Nanobody binding to an IS630 family transposase

Target, an IS630 family transposase from Actinomycetes (possibly a single domain of it): MPSPHAAKIVLTDDERAELESWTRRRNSAASLALRARIVLACADGGSNVQIADRLELDRSTIRKWRNRFVELRCDGLLDEPRPGHQGDR

Starting binder, a 118-residue nanobody: QVQLVESGGGLVQAGGSLRLSCAASRSIFRLMIVGWYRQAPGKQRELVADIYTHGSTKYADSVKGRFTIARDNAKNTAYLQMNSLKPEDTAVYYCNANLVLDPDDELWGQGTQVTVSS

Predicted starting complex, target first:
Amino acid sequence: MPSPHAAKIVLTDDERAELESWTRRRNSAASLALRARIVLACADGGSNVQIADRLELDRSTIRKWRNRFVELRCDGLLDEPRPGHQGDR
Amino acid sequence: QVQLVESGGGLVQAGGSLRLSCAASRSIFRLMIVGWYRQAPGKQRELVADIYTHGSTKYADSVKGRFTIARDNAKNTAYLQMNSLKPEDTAVYYCNANLVLDPDDELWGQGTQVTVSS
Repeated sequence: MPSPHAAKIVLTDDERAELESWTRRRNSAASLALRARIVLACADGGSNVQIADRLELDRSTIRKWRNRFVELRCDGLLDEPRPGHQGDR
Repeated sequence: QVQLVESGGGLVQAGGSLRLSCAASRSIFRLMIVGWYRQAPGKQRELVADIYTHGSTKYADSVKGRFTIARDNAKNTAYLQMNSLKPEDTAVYYCNANLVLDPDDELWGQGTQVTVSS
């Protein structure tokens, strides 16, 4: 059965500009630039397989950052997700 | 693979206008973020304006309301319209571009001098 999680990402103009600007900041935020490229590629309509192949990444990495953007938009790309909450230490 | 050629610099009196052009040699221009940077003597190079692939723009605070960046993808050219020029706008202006999905292909022009006299 086809998976419903392949839904298209639609970017606002402000979101697209911010993601594109992050691709220009390679030295200080290489991981952020990669996450921005993942989301931009998703918005252009490529399949997870195509995006993973182009960027030389696992499909699970593509799905991780797609899901973070769906939940938190650009803010979801700023930090690596962590298990638990600060109070659970 | 792609060359950027700036034009339109020169000497102008304060309050005047100039239009800079940045022409690219190849059609992949439409896939690039294009921008202008400037460097005054003794200062670091600073962003002036960016234009993104879908036409959104970003400006340095010091030029907002006076400068306008635009692109014409059919002509592989970006423009910087500079109005109400001030002596502090004096600098070498550089065109810059990179591909969105492959930023290792960053390109710089050789620069064009803009001098604003009082």

The site is largely helical and rich in arginine. It includes target Asp13, Arg16, Ala17, Glu20 and Ser21, the stretch from Thr23 to Arg26 with Arg24 in a loop, and Arg37, Leu40, Ala41, Arg54 and Leu55. All structures and binding outcomes here are computed, and none has been measured. Numbering is sequential along each chain, with no antibody scheme applied. Each design mutates the template, meaning the best binder so far, and is compared with it.

The first design combines N96Q and L101Q in CDR3. Binder Asn96 hydrogen-bonds to target Arg24, and Leu101 rests against target Arg37. Predicted binding drops sharply, and no reliable complex emerges. A longer amide may overshoot Arg24, or glutamine may miss leucine's nonpolar contact, but the pair cannot be separated.

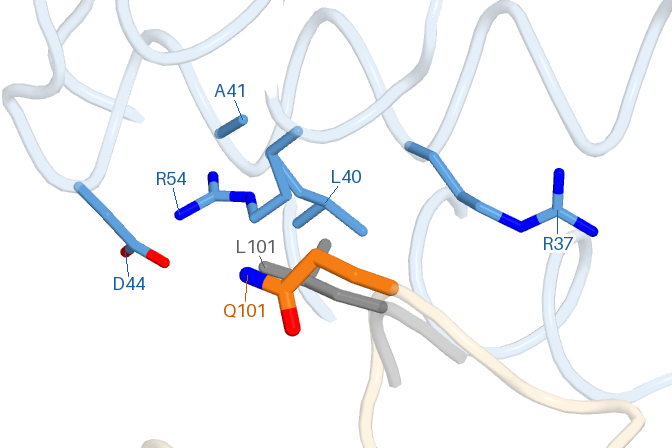
L101Q near target Arg37, Leu40 and Ala41, with the old side chain gray, the new one orange and target residues blue. The close-ups each come from a single predicted structure, whose polar contacts are dashed; the discussion ignores those that don't recur across predictions.

I33G changes a CDR1 isoleucine that lies against target Glu20 and Arg24. This design is probably far looser than the template, and its placement is uncertain. Glycine presumably removes the nonpolar support for the carbon stems of those two side chains.

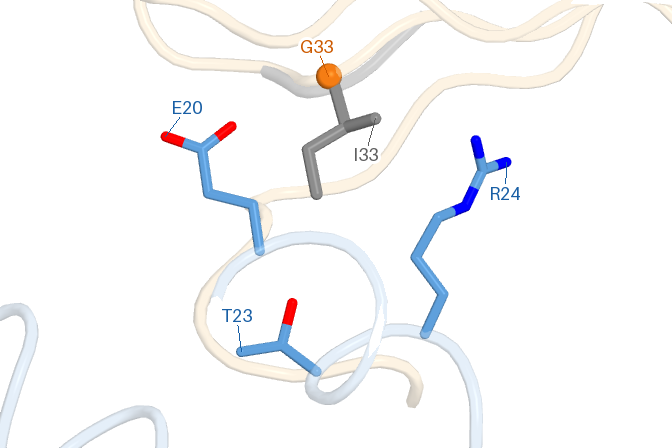
I33G overlaid on the template's pose, near target Glu20, Thr23 and Arg24.

Next come Y52M in CDR2 and D104Y in CDR3. Binder Tyr52 covers target Ala17, Glu20 and Ser21, while Asp104 has no lasting contact. With both mutations, affinity is expected to decrease. The pose is unreliable, though flexible methionine may cover the helix less well than a flat ring.

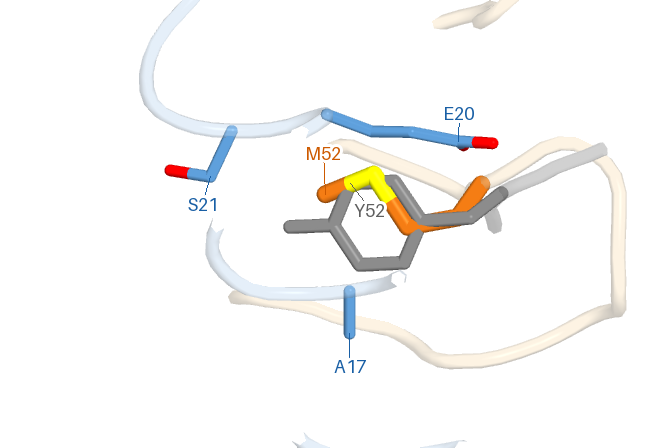
Y52M beside target Ala17, Glu20 and Ser21.

I33K with Y52V replaces both binder residues that flank target Glu20, with Ile33 also touching Arg24. Modelled binding is far down against the template, with no dependable pose. Lysine could repel target Arg24, and valine could leave the helix partly uncovered.

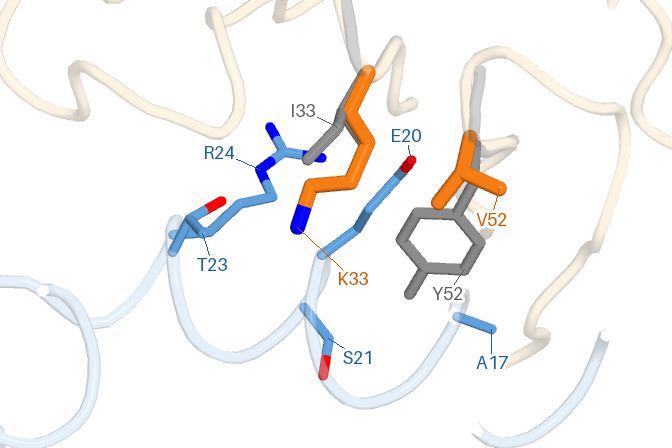
I33K and Y52V overlaid on the template's pose, near target Ala17, Glu20 and Arg24.

D50T and L101P alter the CDR2 aspartate that forms a salt bridge with target Arg24 and the leucine against target Arg37. The calculations strongly disfavor complex formation and settle on no clear arrangement. Threonine cannot supply the charge, and proline restricts the CDR3 backbone, so either could be responsible.

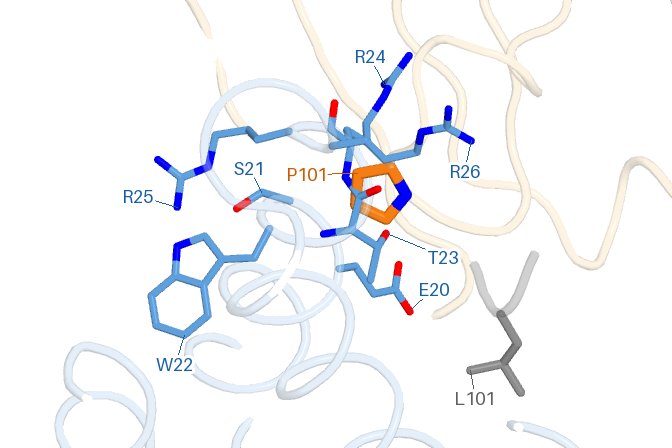
L101P overlaid on the template's pose, with target residues Glu20 through Arg26.

Y52K and H54L both fall in CDR2, where Tyr52 lies along the target helix and His54 touches and hydrogen-bonds to target Arg16. Predicted binding falls steeply, leaving the pose unresolved. Losing the ring and a hydrogen-bonding group together is a plausible cause.

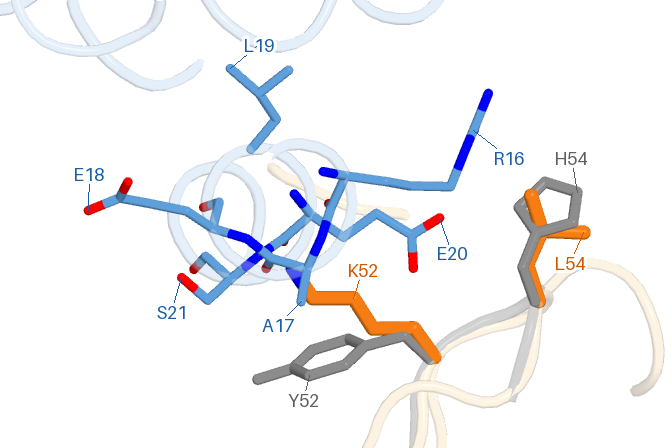
Y52K and H54L overlaid on the template's pose, with target residues Arg16 through Ser21.

S56Q lengthens a CDR2 serine that only grazes target Asp13 and Ala17. This design is probably tighter than the template. Gln56 settles against both residues and hydrogen-bonds to target Asp14, although binder His54 loses its hydrogen bond to Arg16. The longer polar side chain seems to span a gap that serine leaves open. S56Q is carried forward in the new template.

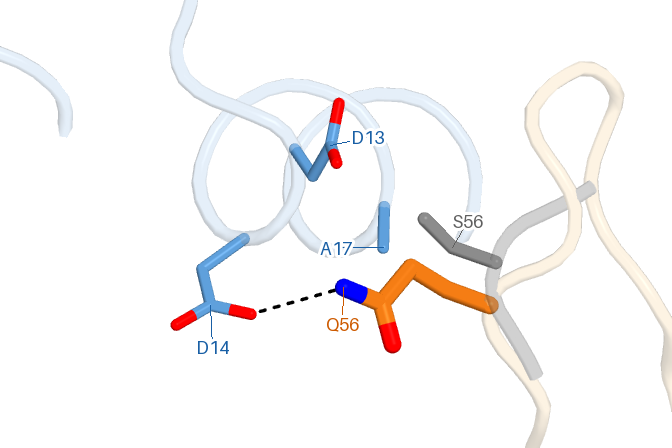
S56Q beside target Asp13, Asp14 and Ala17.

D50G with Y52R replaces the binder's salt-bridge partner for target Arg24 and the ring over target Ala17, Glu20 and Ser21. Affinity is expected to decrease greatly, and the binder finds no convincing position. Removing an acid while adding a base probably suits this arginine-rich surface poorly.

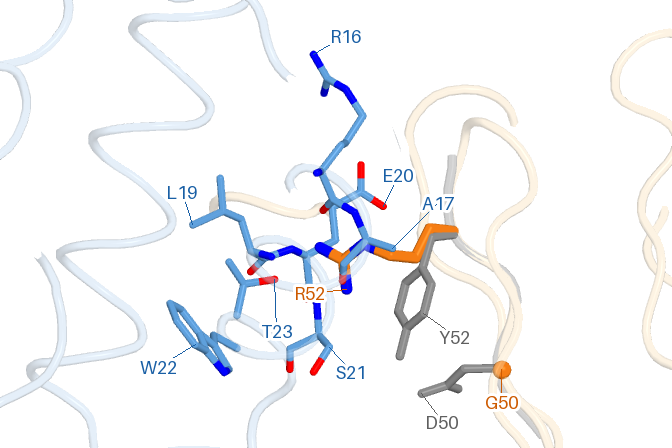
D50G and Y52R overlaid on the template's pose, near target Ala17, Glu20 and Ser21.

Y52G and P103F change the same tyrosine and a CDR3 proline that leans on target Arg37. Computed binding is far below the template's, without a trustworthy pose. Glycine offers the helix no side chain, and replacing proline may also loosen the loop.

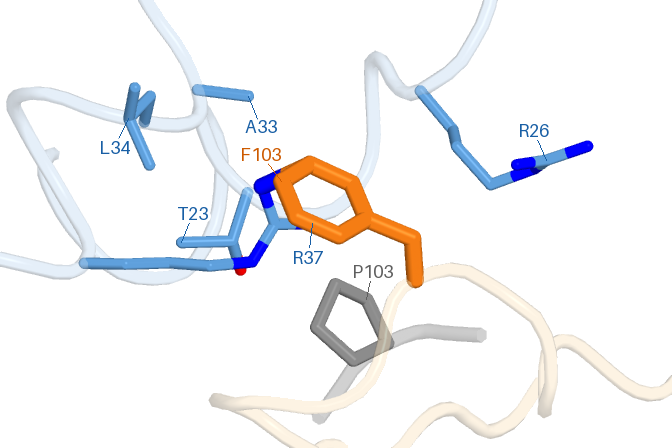
P103F with target Arg26, Leu34 and Arg37.

D50K and T53I act on the binder's polar contacts. Asp50 pairs with target Arg24, and Thr53 sits against target Glu20, hydrogen-bonding through both backbone and side chain. The calculations weigh heavily against this complex and leave its geometry in doubt. Lysine would set like charges together, while isoleucine lacks threonine's hydroxyl.

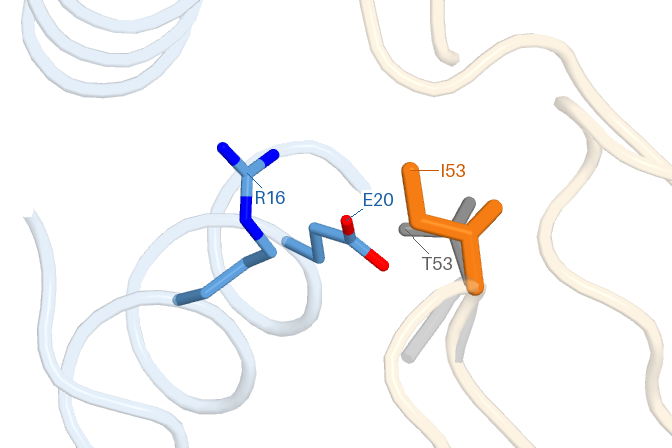
T53I overlaid on the template's pose, near target Arg16 and Glu20.

H54Y changes the CDR2 histidine, which in this template simply rests on target Arg16. Predicted binding drops a long way, and no firm pose results. The larger ring may not fit where histidine does.

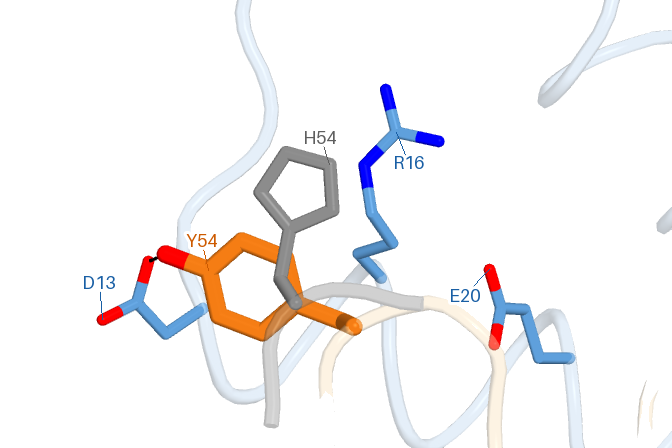
H54Y near target Asp13, Arg16 and Glu20.

K58L replaces a CDR2 lysine with no persistent target contact. The design is probably looser than the template. Leu58 makes no stable contact either, so the contacts do not explain the change.

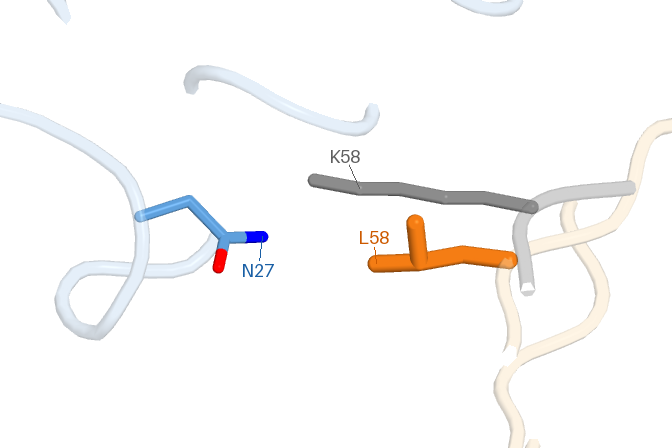
K58L with target Asn27.

V100M alters a CDR3 valine nestled against target Glu20 and Leu40. Affinity is expected to fall markedly, and the complex is poorly defined. Methionine is also nonpolar, so the likely problem is its length, in a spot that suits a compact, branched side chain.

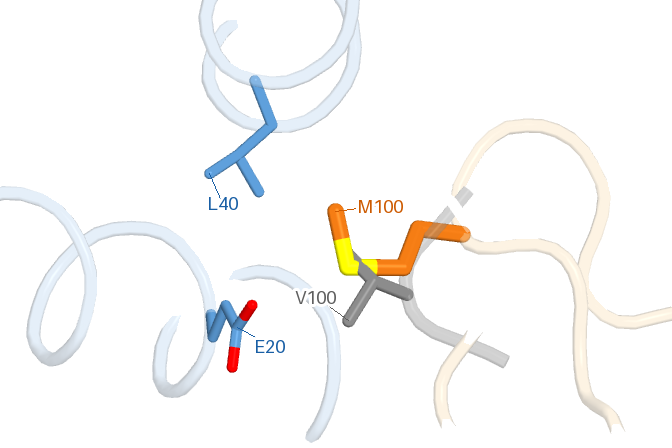
V100M with target Glu20 and Leu40.

H54D puts an acid in place of the binder histidine lying on target Arg16. Modelled binding is far down, with no credible pose. Although aspartate could pair with arginine, target Asp13 and Glu20 may repel it. Together with H54Y, this suggests that histidine's particular size and polarity matter.

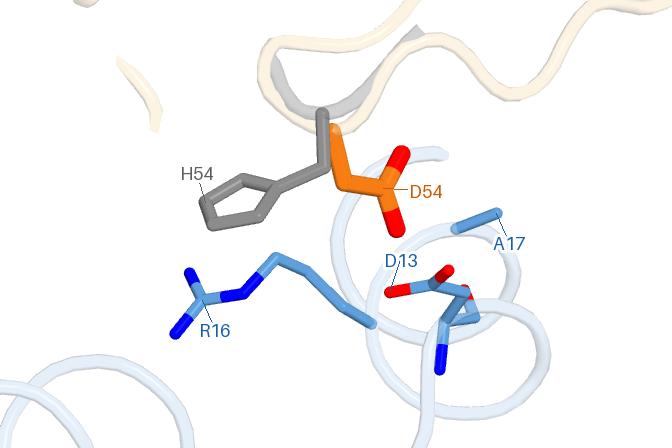
H54D overlaid on the template's pose, near target Asp13, Arg16 and Ala17.

Y52A, on its own, trims the binder ring that covers target Ala17, Glu20 and Ser21. The calculations strongly disfavor the complex and cannot place the binder securely. This isolates the tyrosine, whose broad contact with the helix appears to be a mainstay of the interface.

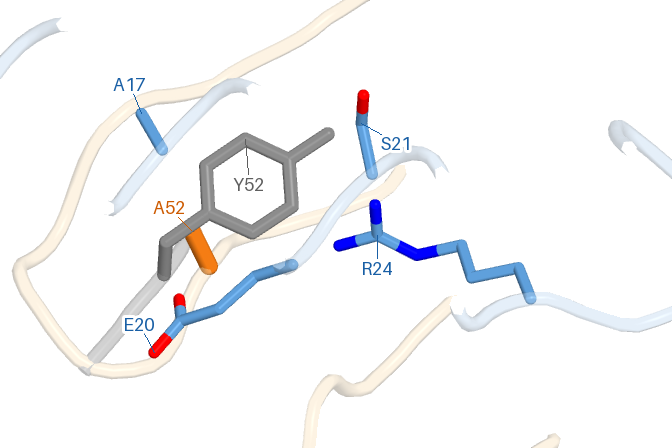
Y52A near target Ala17, Glu20, Ser21 and Arg24.

I33V comes with D102L. Binder Ile33 touches target Glu20 and Arg24, and Asp102 in CDR3 just brushes target Arg54. Predicted binding rises greatly. Val33 keeps both contacts, while Leu102 lies against Arg54 and makes a backbone hydrogen bond to target Arg37. Binder Asn98 gains a hydrogen bond to target Thr23 and Leu99 a backbone one to Arg37, while Val100 leaves target Leu40. CDR3 appears to reseat itself, although neither mutation is tested alone. Both enter the template.

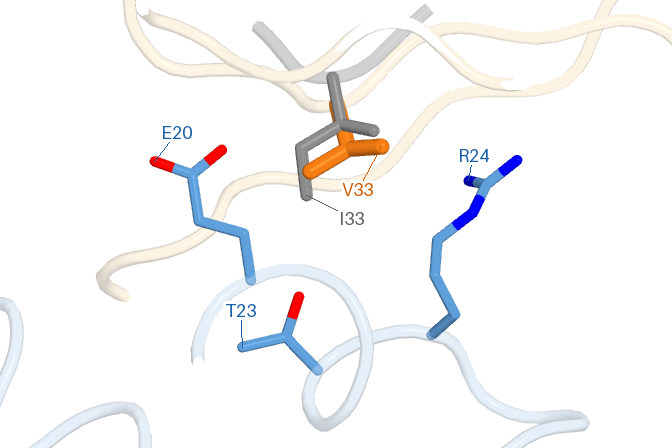
I33V beside target Glu20, Thr23 and Arg24.

Y52L and L102P replace the binder's ring on the helix and the leucine that now engages target Arg37 and Arg54. The design is probably much looser than the template, and its pose is uncertain. Leucine may be a poor substitute for the flat ring, and proline could distort the backbone that meets Arg37.

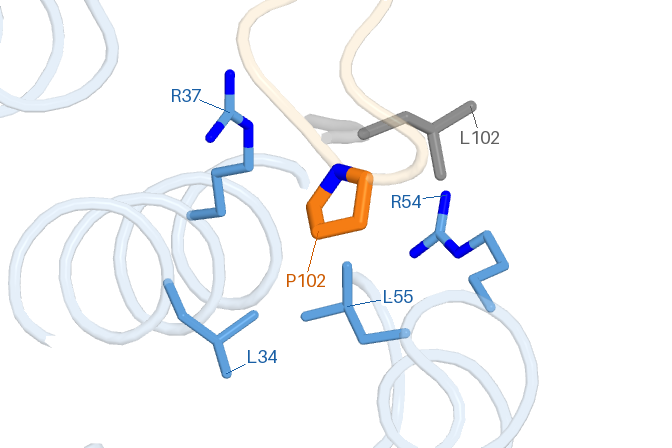
L102P overlaid on the template's pose, near target Arg37, Arg54 and Leu55.

L101G and L102F change neighbors in CDR3. In this template Leu101 touches target Leu40 and Ala41, and Leu102 lies on target Arg54 with its backbone bonded to Arg37. Affinity is expected to increase. Gly101 gives up the side-chain contacts but makes a backbone hydrogen bond to Arg54, and Phe102 retains both of leucine's interactions. Binder Asp104 now lies against Arg37 and forms a salt bridge with it. Glycine may let the loop draw closer while the ring covers the arginine, but their shares are unknown. Both mutations are kept.

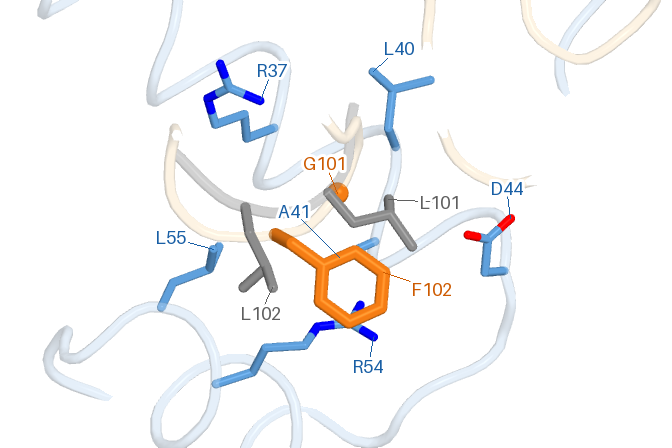
L101G and L102F near target Arg37, Leu40, Ala41 and Arg54.

This last design is the best overall. It carries I33V, S56Q, L101G, D102F and no other changes, has a confidently modelled interface, and is predicted to bind far better than the starting nanobody.

Final binder: QVQLVESGGGLVQAGGSLRLSCAASRSIFRLMVVGWYRQAPGKQRELVADIYTHGQTKYADSVKGRFTIARDNAKNTAYLQMNSLKPEDTAVYYCNANLVGFPDDELWGQGTQVTVSS

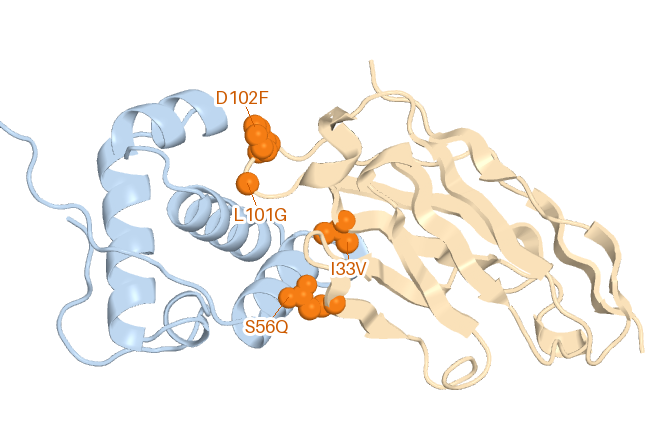
The final complex, with the target pale blue, the binder pale orange and side chains that differ from the start as orange spheres.

The predictions favor a binder that holds target Glu20 and Arg24 with a mix of polar and compact nonpolar groups. Asp50, Asn96 and Asn98 bond to Arg24, Thr53 bonds to Glu20, and the branched Val33 and Val100 supply packing. Along the same target helix they favor the ring of Tyr52, histidine at binder position 54, and a long polar side chain at 56. In the final model His54 again hydrogen-bonds to target Arg16, and Gln56 bonds to the backbone of target Asp13.

Toward target Arg37 and Arg54, the predictions favor backbone hydrogen bonds from binder positions 99, 101 and 102, with glycine at 101 paired with a large nonpolar residue at 102, and Pro103 against target Leu55. Acids complete the interface, with binder Asp104 pairing with target Arg25 and Arg37, and Glu106 with Arg25 and Arg26. Framework Tyr37 and Trp108 also rest on target Arg26.

Single mutations argue against stripping the side chain at binder position 33 or 52, putting methionine at 100, swapping His54 for tyrosine or aspartate, and putting leucine at 58. Removing the acid at 50, adding positive charge at 33 or 52, and placing proline at 101 or 102 also look unfavorable, though that evidence comes only from paired mutations.